Client: The target is a bacterial ABM domain-containing protein: MSQFTNIAFIRARSGKTEVLGQQLMSLIAPSRHEPGCLAYTIHQGRDEPNEWFIHEVWRSPEDLAAHLERPYVKAFLAQLPALMDGEIDMRAFQLIDLEPA

The starting antibody Fv is: VH: EVQLLESGGGLVQPGGSLRLSCAASGFYFIIYTISWVRQAPGKGLEWVSSIFGAGGTTYYADSVKGRFTISRDNSKNTLYLQMNSLRAEDTAVYYCARLPRGSSSRSHGKHVWGQGTTVTVSS VL: QAVLTQPASLSASPGASASLTCTLRSGINVGDYSIYWYQQKPGSPPQYLLRYKSDSDKQQGSGVPSRFSGSKDASANAGILLISGLQSEDEADYYCMIYDDDLRVFGGGTKLTVL

Consultant: Every structure and outcome here is computed rather than measured, with each effect coming from a comparison of predicted interfaces.

Client: I number each chain sequentially, with H: and L: for the antibody's heavy and light chains and no prefix for the target. What does H:Gly109→His do in CDR-H3?

Consultant: It ranks about level with the start, which remains the template, meaning the best design so far. Glycine only grazes Asp89, and histidine merely brushes Asp89 and Met90. The H:Thr33 hydrogen bond to Glu87 and the L:Asp102 salt bridge to Arg13 disappear at no evident net cost.

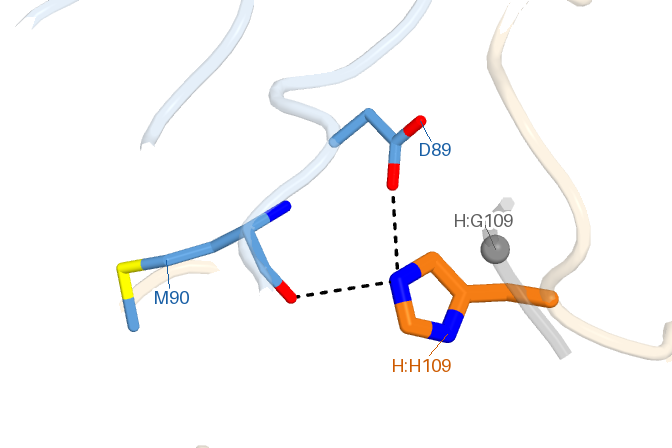
H:Gly109→His beside Asp89 and Met90, with the old side chain gray, the new one orange and target residues blue. These views use one predicted model apiece and draw its polar contacts as dashes; the text counts only contacts that most of the models share.

Client: What about H:Ser103→Asp, in the same loop?

Consultant: Predicted affinity is essentially unchanged. Serine lies at the fringe of Arg11 and Asp85, and aspartate finds no lasting partner, so little seems to be lost or gained.

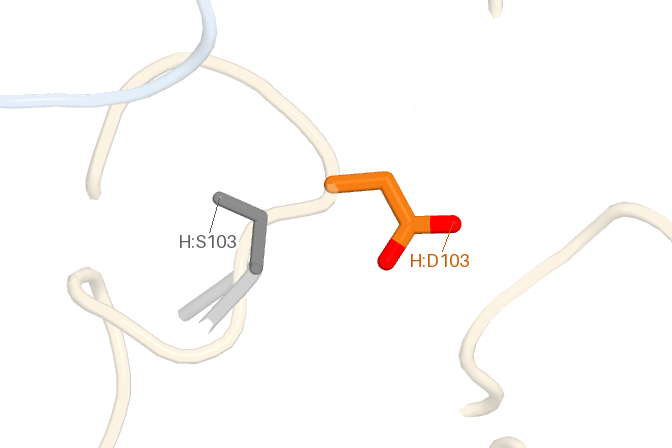
H:Ser103→Asp, with the old binder laid onto the new pose and no target residue near enough to draw.

Client: And L:Arg104→Tyr, in CDR-L3?

Consultant: It scores on a par with the template and is not kept. The arginine's salt bridge to Glu87 goes, and tyrosine makes no steady contact. Other gains may compensate: H:Ile30 meets Leu77, and H:Arg101 hydrogen-bonds to the backbones of Pro81 and Gly86.

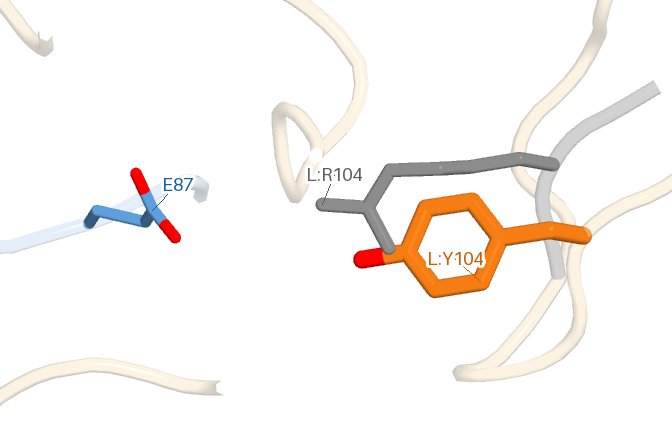
L:Arg104→Tyr, shown with Glu87.

Client: How does H:Tyr28→Ser + H:Phe52→Met + H:Pro100→Lys fare?

Consultant: It ranks far worse. In the template, H:Tyr28 of CDR-H1 lies against Leu64, Ala65, Leu68 and Met90, H:Phe52 of CDR-H2 rests on Pro81, and H:Pro100 of CDR-H3 skims Glu87. Removing two aromatic rings from nonpolar surfaces plausibly hurts, but the mutant cannot be placed reliably, and no single substitution can be blamed.

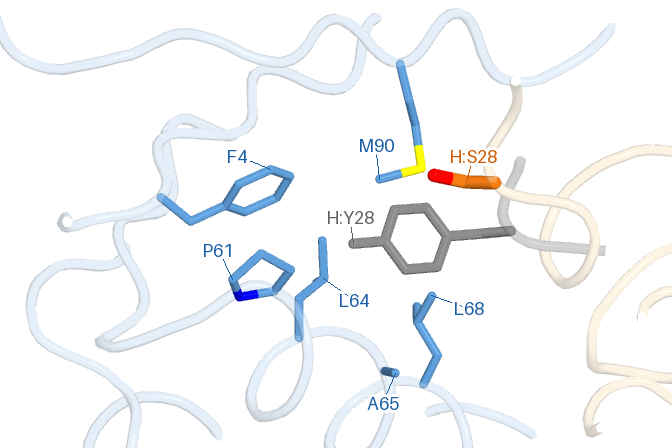
H:Tyr28→Ser amid Phe4, Pro61, Leu64, Ala65, Leu68 and Met90.

Client: What happens with H:Ile30→Trp + H:Tyr32→Val + H:Gly55→Leu?

Consultant: This mutant is much less likely to bind, by the model. In CDR-H1, H:Ile30 originally contacts Leu68 and Lys74, while H:Tyr32 brushes Glu87, Ile88 and Met90. In CDR-H2, H:Gly55 just reaches Ala78. Tryptophan and leucine might crowd the target's helical surface, though there is no trustworthy pose to confirm it.

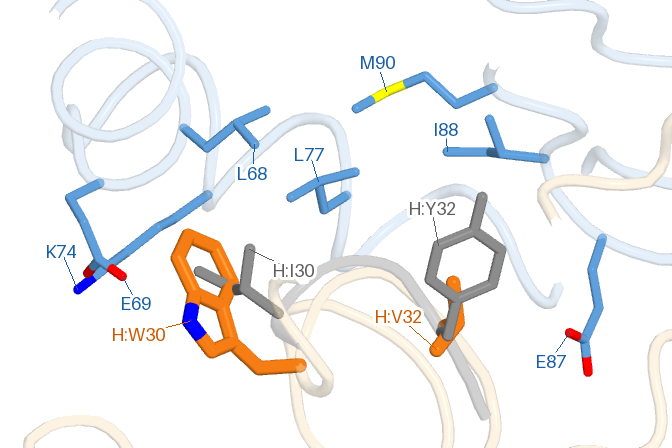
H:Ile30→Trp + H:Tyr32→Val laid onto the template's pose, near Leu68, Lys74, Glu87 and Met90.

Client: And H:Ala54→Ser + H:Leu99→Asp + H:His108→Asn?

Consultant: Predicted affinity is far lower. The template's H:Ala54 sits against Lys74 and Leu77. In CDR-H3, H:Leu99 grazes Glu87, and H:His108 contacts Arg91 and makes a backbone hydrogen bond to Asp89. A new negative charge near Glu87 could be unfavorable, but the mutant's placement is uncertain and the three effects are inseparable.

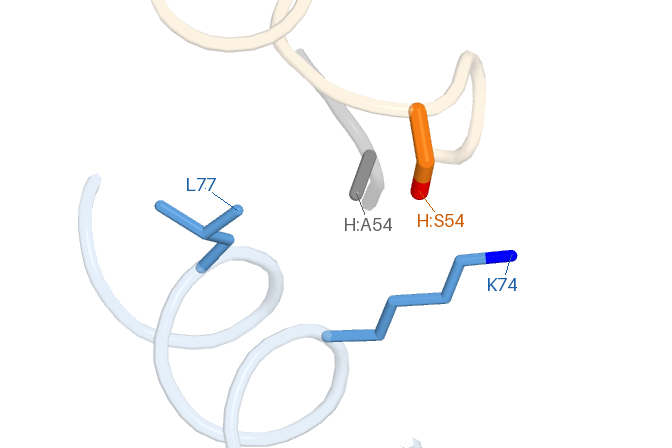
H:Ala54→Ser beside Lys74 and Leu77.

Client: What does H:Gly55→Phe do alone?

Consultant: It scores far below the template, with no dependable pose. Glycine hardly touches Ala78, so its value may lie in taking little room or allowing an unusual backbone turn. Either reading also fits the earlier mutant with leucine here.

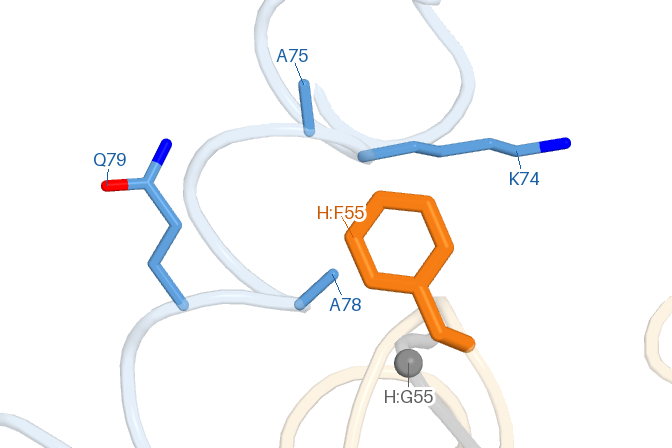
H:Gly55→Phe laid onto the template's pose, with Lys74, Ala75, Ala78 and Gln79.

Client: How about H:Tyr28→Leu + H:Ile31→Met + H:Arg101→Ala?

Consultant: It ranks much worse. Besides the tyrosine's packing, this alters H:Ile31, which nestles among Leu68, Leu77, Ile88 and Met90, and H:Arg101, which contacts Gly86 and pairs backbone to backbone with Glu87. Both CDR-H1 replacements are hydrophobic, so shape may matter too. However, the model settles on no convincing arrangement, and the alanine could equally be responsible.

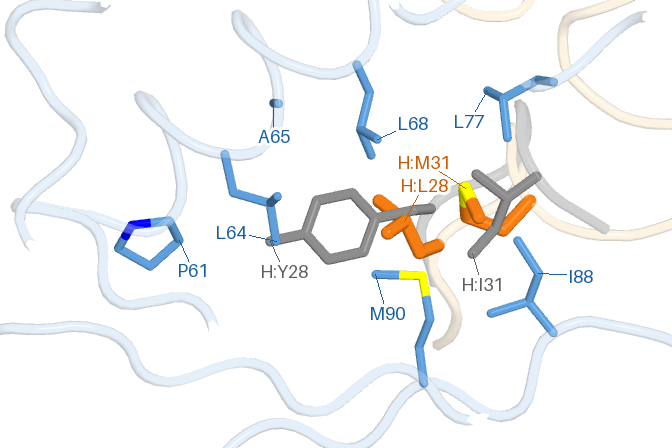
H:Tyr28→Leu + H:Ile31→Met with Leu64, Ala65, Leu68, Leu77, Ile88 and Met90.

Client: What about H:Gly56→Asp, in CDR-H2?

Consultant: Predicted affinity is higher, and this mutant replaces the start as the template. Glycine has no steady partner, whereas aspartate rests against Ala78. Elsewhere, H:Tyr28 hydrogen-bonds to the Pro61 backbone, H:Ile30 reaches Leu77, and framework residue H:Asn74 hydrogen-bonds to Glu69. The aspartate forms no salt bridge, so the benefit may come from better seating along the helices.

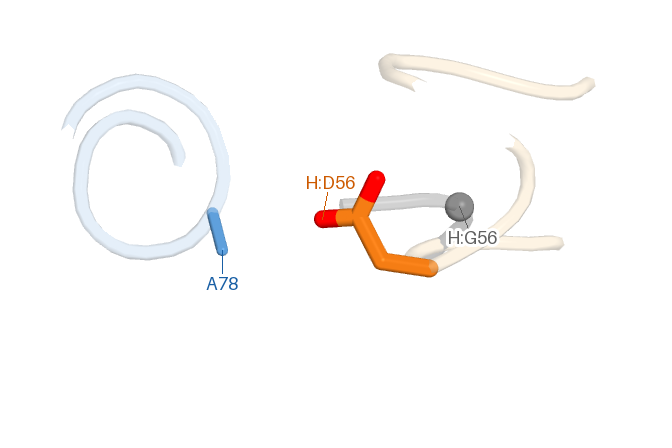
H:Gly56→Asp beside Ala78.

Client: And H:Tyr32→Phe + H:Phe52→Trp + L:Asp100→Glu?

Consultant: It scores below the new template, and the pose changes. H:Phe52 contacts Leu77, Pro81 and Met84, but tryptophan lies against Arg13, Asp85 and Gly86 instead. H:Phe32 only skims Glu87, and CDR-L3 position L:100 has no stable contact either way. The larger ring may fit the nonpolar patch poorly, though no mutant isolates it.

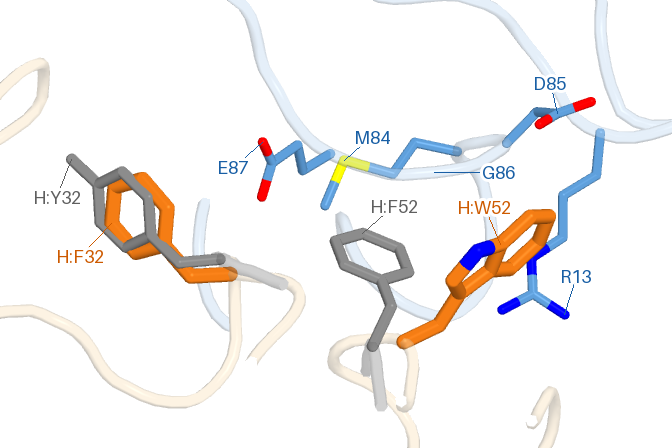
H:Tyr32→Phe + H:Phe52→Trp, with the old binder laid onto the new pose, near Arg13, Met84, Asp85, Gly86 and Glu87.

Client: What comes of L:Asp102→Thr, in CDR-L3?

Consultant: By the model, it is less likely to bind. Aspartate lightly touches Arg13, while threonine holds no contact and neighboring L:Asp101 forms a salt bridge to that arginine. H:Arg106 gains contact with Phe9, but H:Ala54 leaves Lys74, and H:Asn74 loses its packing and hydrogen bond with Glu69. Those distant losses may outweigh the gains.

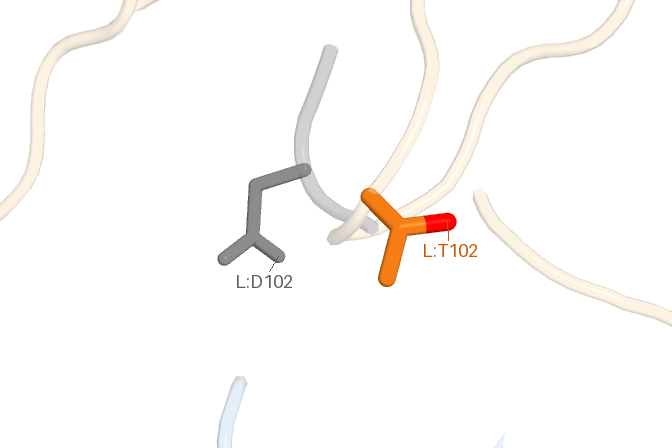
L:Asp102→Thr, with the old binder laid onto the new pose and no target residue within drawing range.

Client: How does H:Thr57→Ile do, in CDR-H2?

Consultant: It ranks worse. Threonine grazes Pro81, while isoleucine presses on both Ala78 and Pro81, and H:Asp56 loses its contact with Ala78. The neighbors may compete for one surface, so extra hydrophobic contact need not be a net gain.

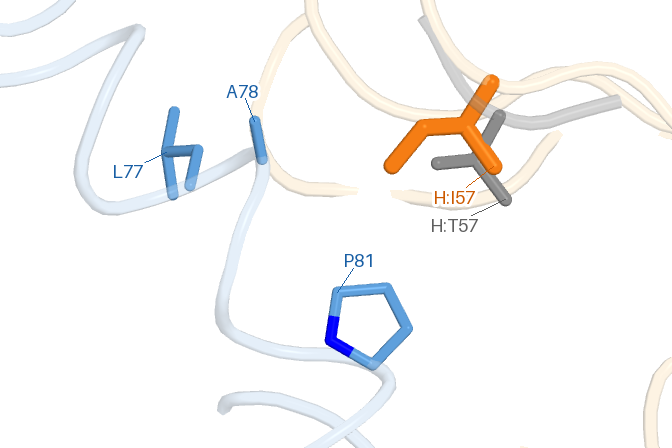
H:Thr57→Ile with Leu77, Ala78 and Pro81.

Client: And H:Arg101→Ala + H:Ser107→Asp + H:Gly109→Tyr, all in CDR-H3?

Consultant: Predicted affinity is much lower, and no reliable pose emerges. Of the three, only H:Arg101 steadily touches the target in the template, at Gly86 and Glu87. Both mutants with alanine here fare badly, which is suggestive, but each carries other substitutions.

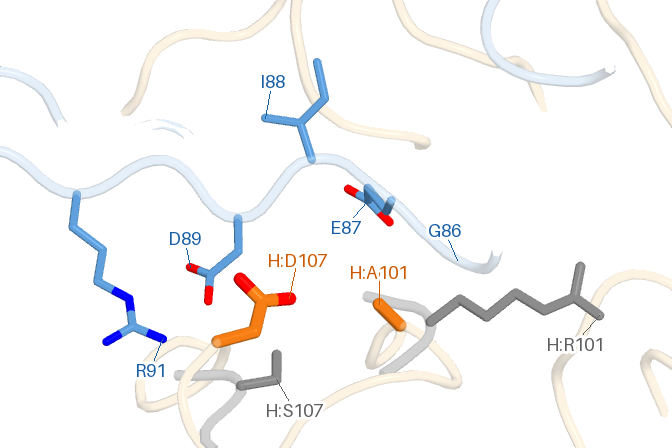
H:Arg101→Ala + H:Ser107→Asp with Gly86, Glu87, Ile88, Asp89 and Arg91.

Client: What does H:Tyr32→Arg do, in CDR-H1?

Consultant: It scores above the template and is carried forward. Where tyrosine only brushes Glu87, Ile88 and Met90, arginine makes a salt bridge with Glu87 and a hydrogen bond to the Ile88 backbone. A long, positive hydrogen-bond donor seems well matched to this acidic loop. H:Pro100 also closes against Glu87, although H:Tyr28 loses its Pro61 hydrogen bond and Ala65 contact, and H:Asp56 eases off Ala78.

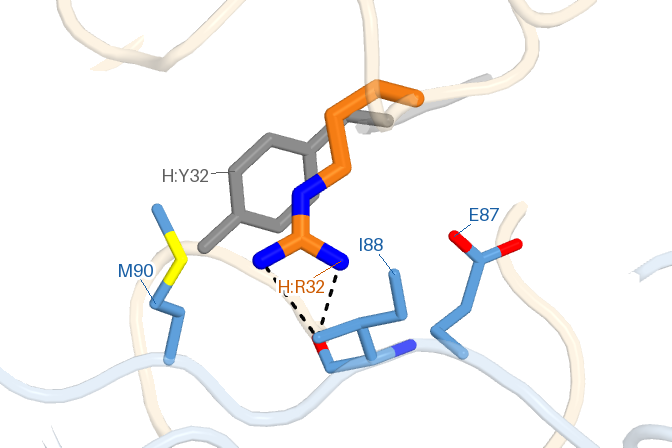
H:Tyr32→Arg beside Glu87, Ile88 and Met90.

Client: What about its neighbor, H:Ile31→Val?

Consultant: That mutant ranks far worse. Valine still contacts Leu77, Ile88 and Met90, and adds Leu68. H:Phe52 gains Met84, while H:Pro100 loses Glu87. These contacts do not explain so large a drop; perhaps isoleucine's extra carbon fills the hydrophobic site more completely.

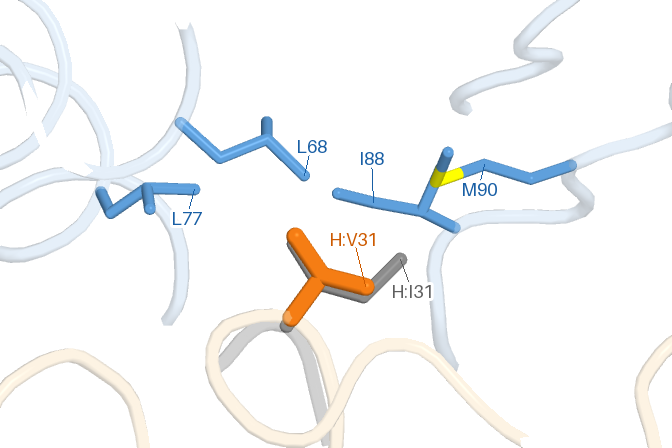
H:Ile31→Val among Leu68, Leu77, Ile88 and Met90.

Client: And H:Asp56→Leu + H:Pro100→Ser + H:Arg101→His?

Consultant: It is more likely to bind, by the model, and becomes the template. Serine hydrogen-bonds to Glu87, which proline only leans on. Histidine replaces an arginine close to the like-charged Arg13, contacts Gly86 and makes backbone hydrogen bonds with Glu87. Leucine gives up aspartate's faint touch on Ala78, and H:Tyr28 regains Ala65. Less repulsion and added hydrogen bonding are plausible reasons, but the credit belongs to the set.

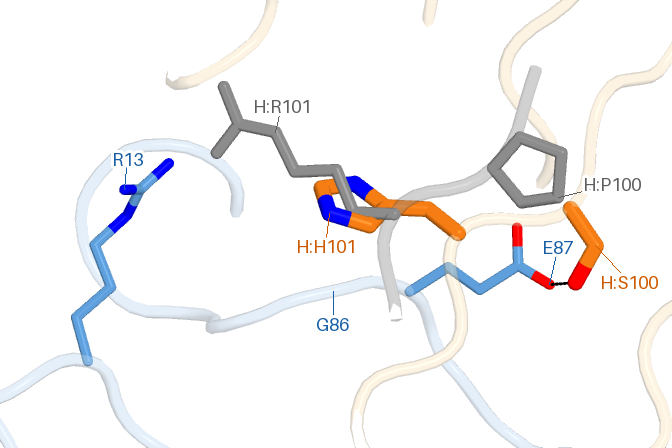
H:Pro100→Ser + H:Arg101→His with Arg13, Gly86 and Glu87.

Client: Which design ranks best overall?

Consultant: That one, with predicted affinity far higher than the start's. Its net changes are H:Tyr32→Arg + H:Gly56→Leu + H:Pro100→Ser + H:Arg101→His, giving: VH: EVQLLESGGGLVQPGGSLRLSCAASGFYFIIRTISWVRQAPGKGLEWVSSIFGAGLTTYYADSVKGRFTISRDNSKNTLYLQMNSLRAEDTAVYYCARLSHGSSSRSHGKHVWGQGTTVTVSS VL: QAVLTQPASLSASPGASASLTCTLRSGINVGDYSIYWYQQKPGSPPQYLLRYKSDSDKQQGSGVPSRFSGSKDASANAGILLISGLQSEDEADYYCMIYDDDLRVFGGGTKLTVL

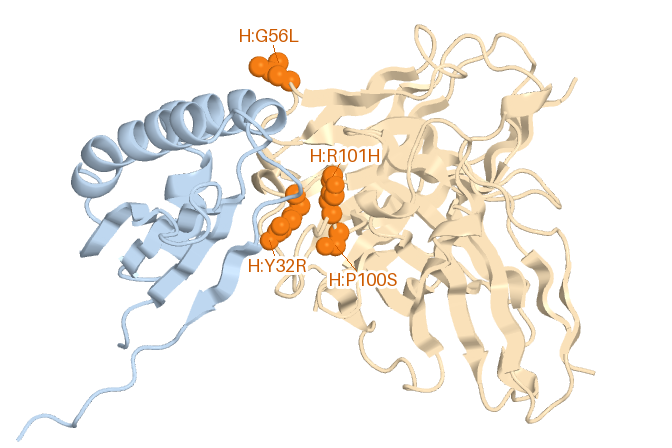
The whole final complex, with the target pale blue, the binder pale orange and side chains that differ from the start as orange spheres.

Client: What does this target want from a binder?

Consultant: The predictions favor closely fitted nonpolar side chains against the helices and nearby Ile88 and Met90. That means aromatic H:Tyr28 over Leu64, Ala65 and Leu68, H:Ile30 against Lys74 and Leu77, and H:Phe52 on Leu77 and Pro81, flanked by small H:Ala54 and H:Thr57. The clearest preference is for isoleucine at H:31, where even valine is costly.

Around Glu87 they favor polar partners: positive H:Arg32, supported by a single substitution, and hydrogen-bonding H:Ser100 and H:His101, supported only in combination with H:Leu56. Complementary charges complete the modelled interface, with L:Asp101 and L:Asp102 at Arg13, and H:Arg106 at Glu51.

They disfavor bulk at H:55, isoleucine at H:57 and threonine at L:102. More tentatively, since the evidence comes from combined substitutions, they argue against replacing H:Tyr28 or H:Phe52, or putting alanine at H:101.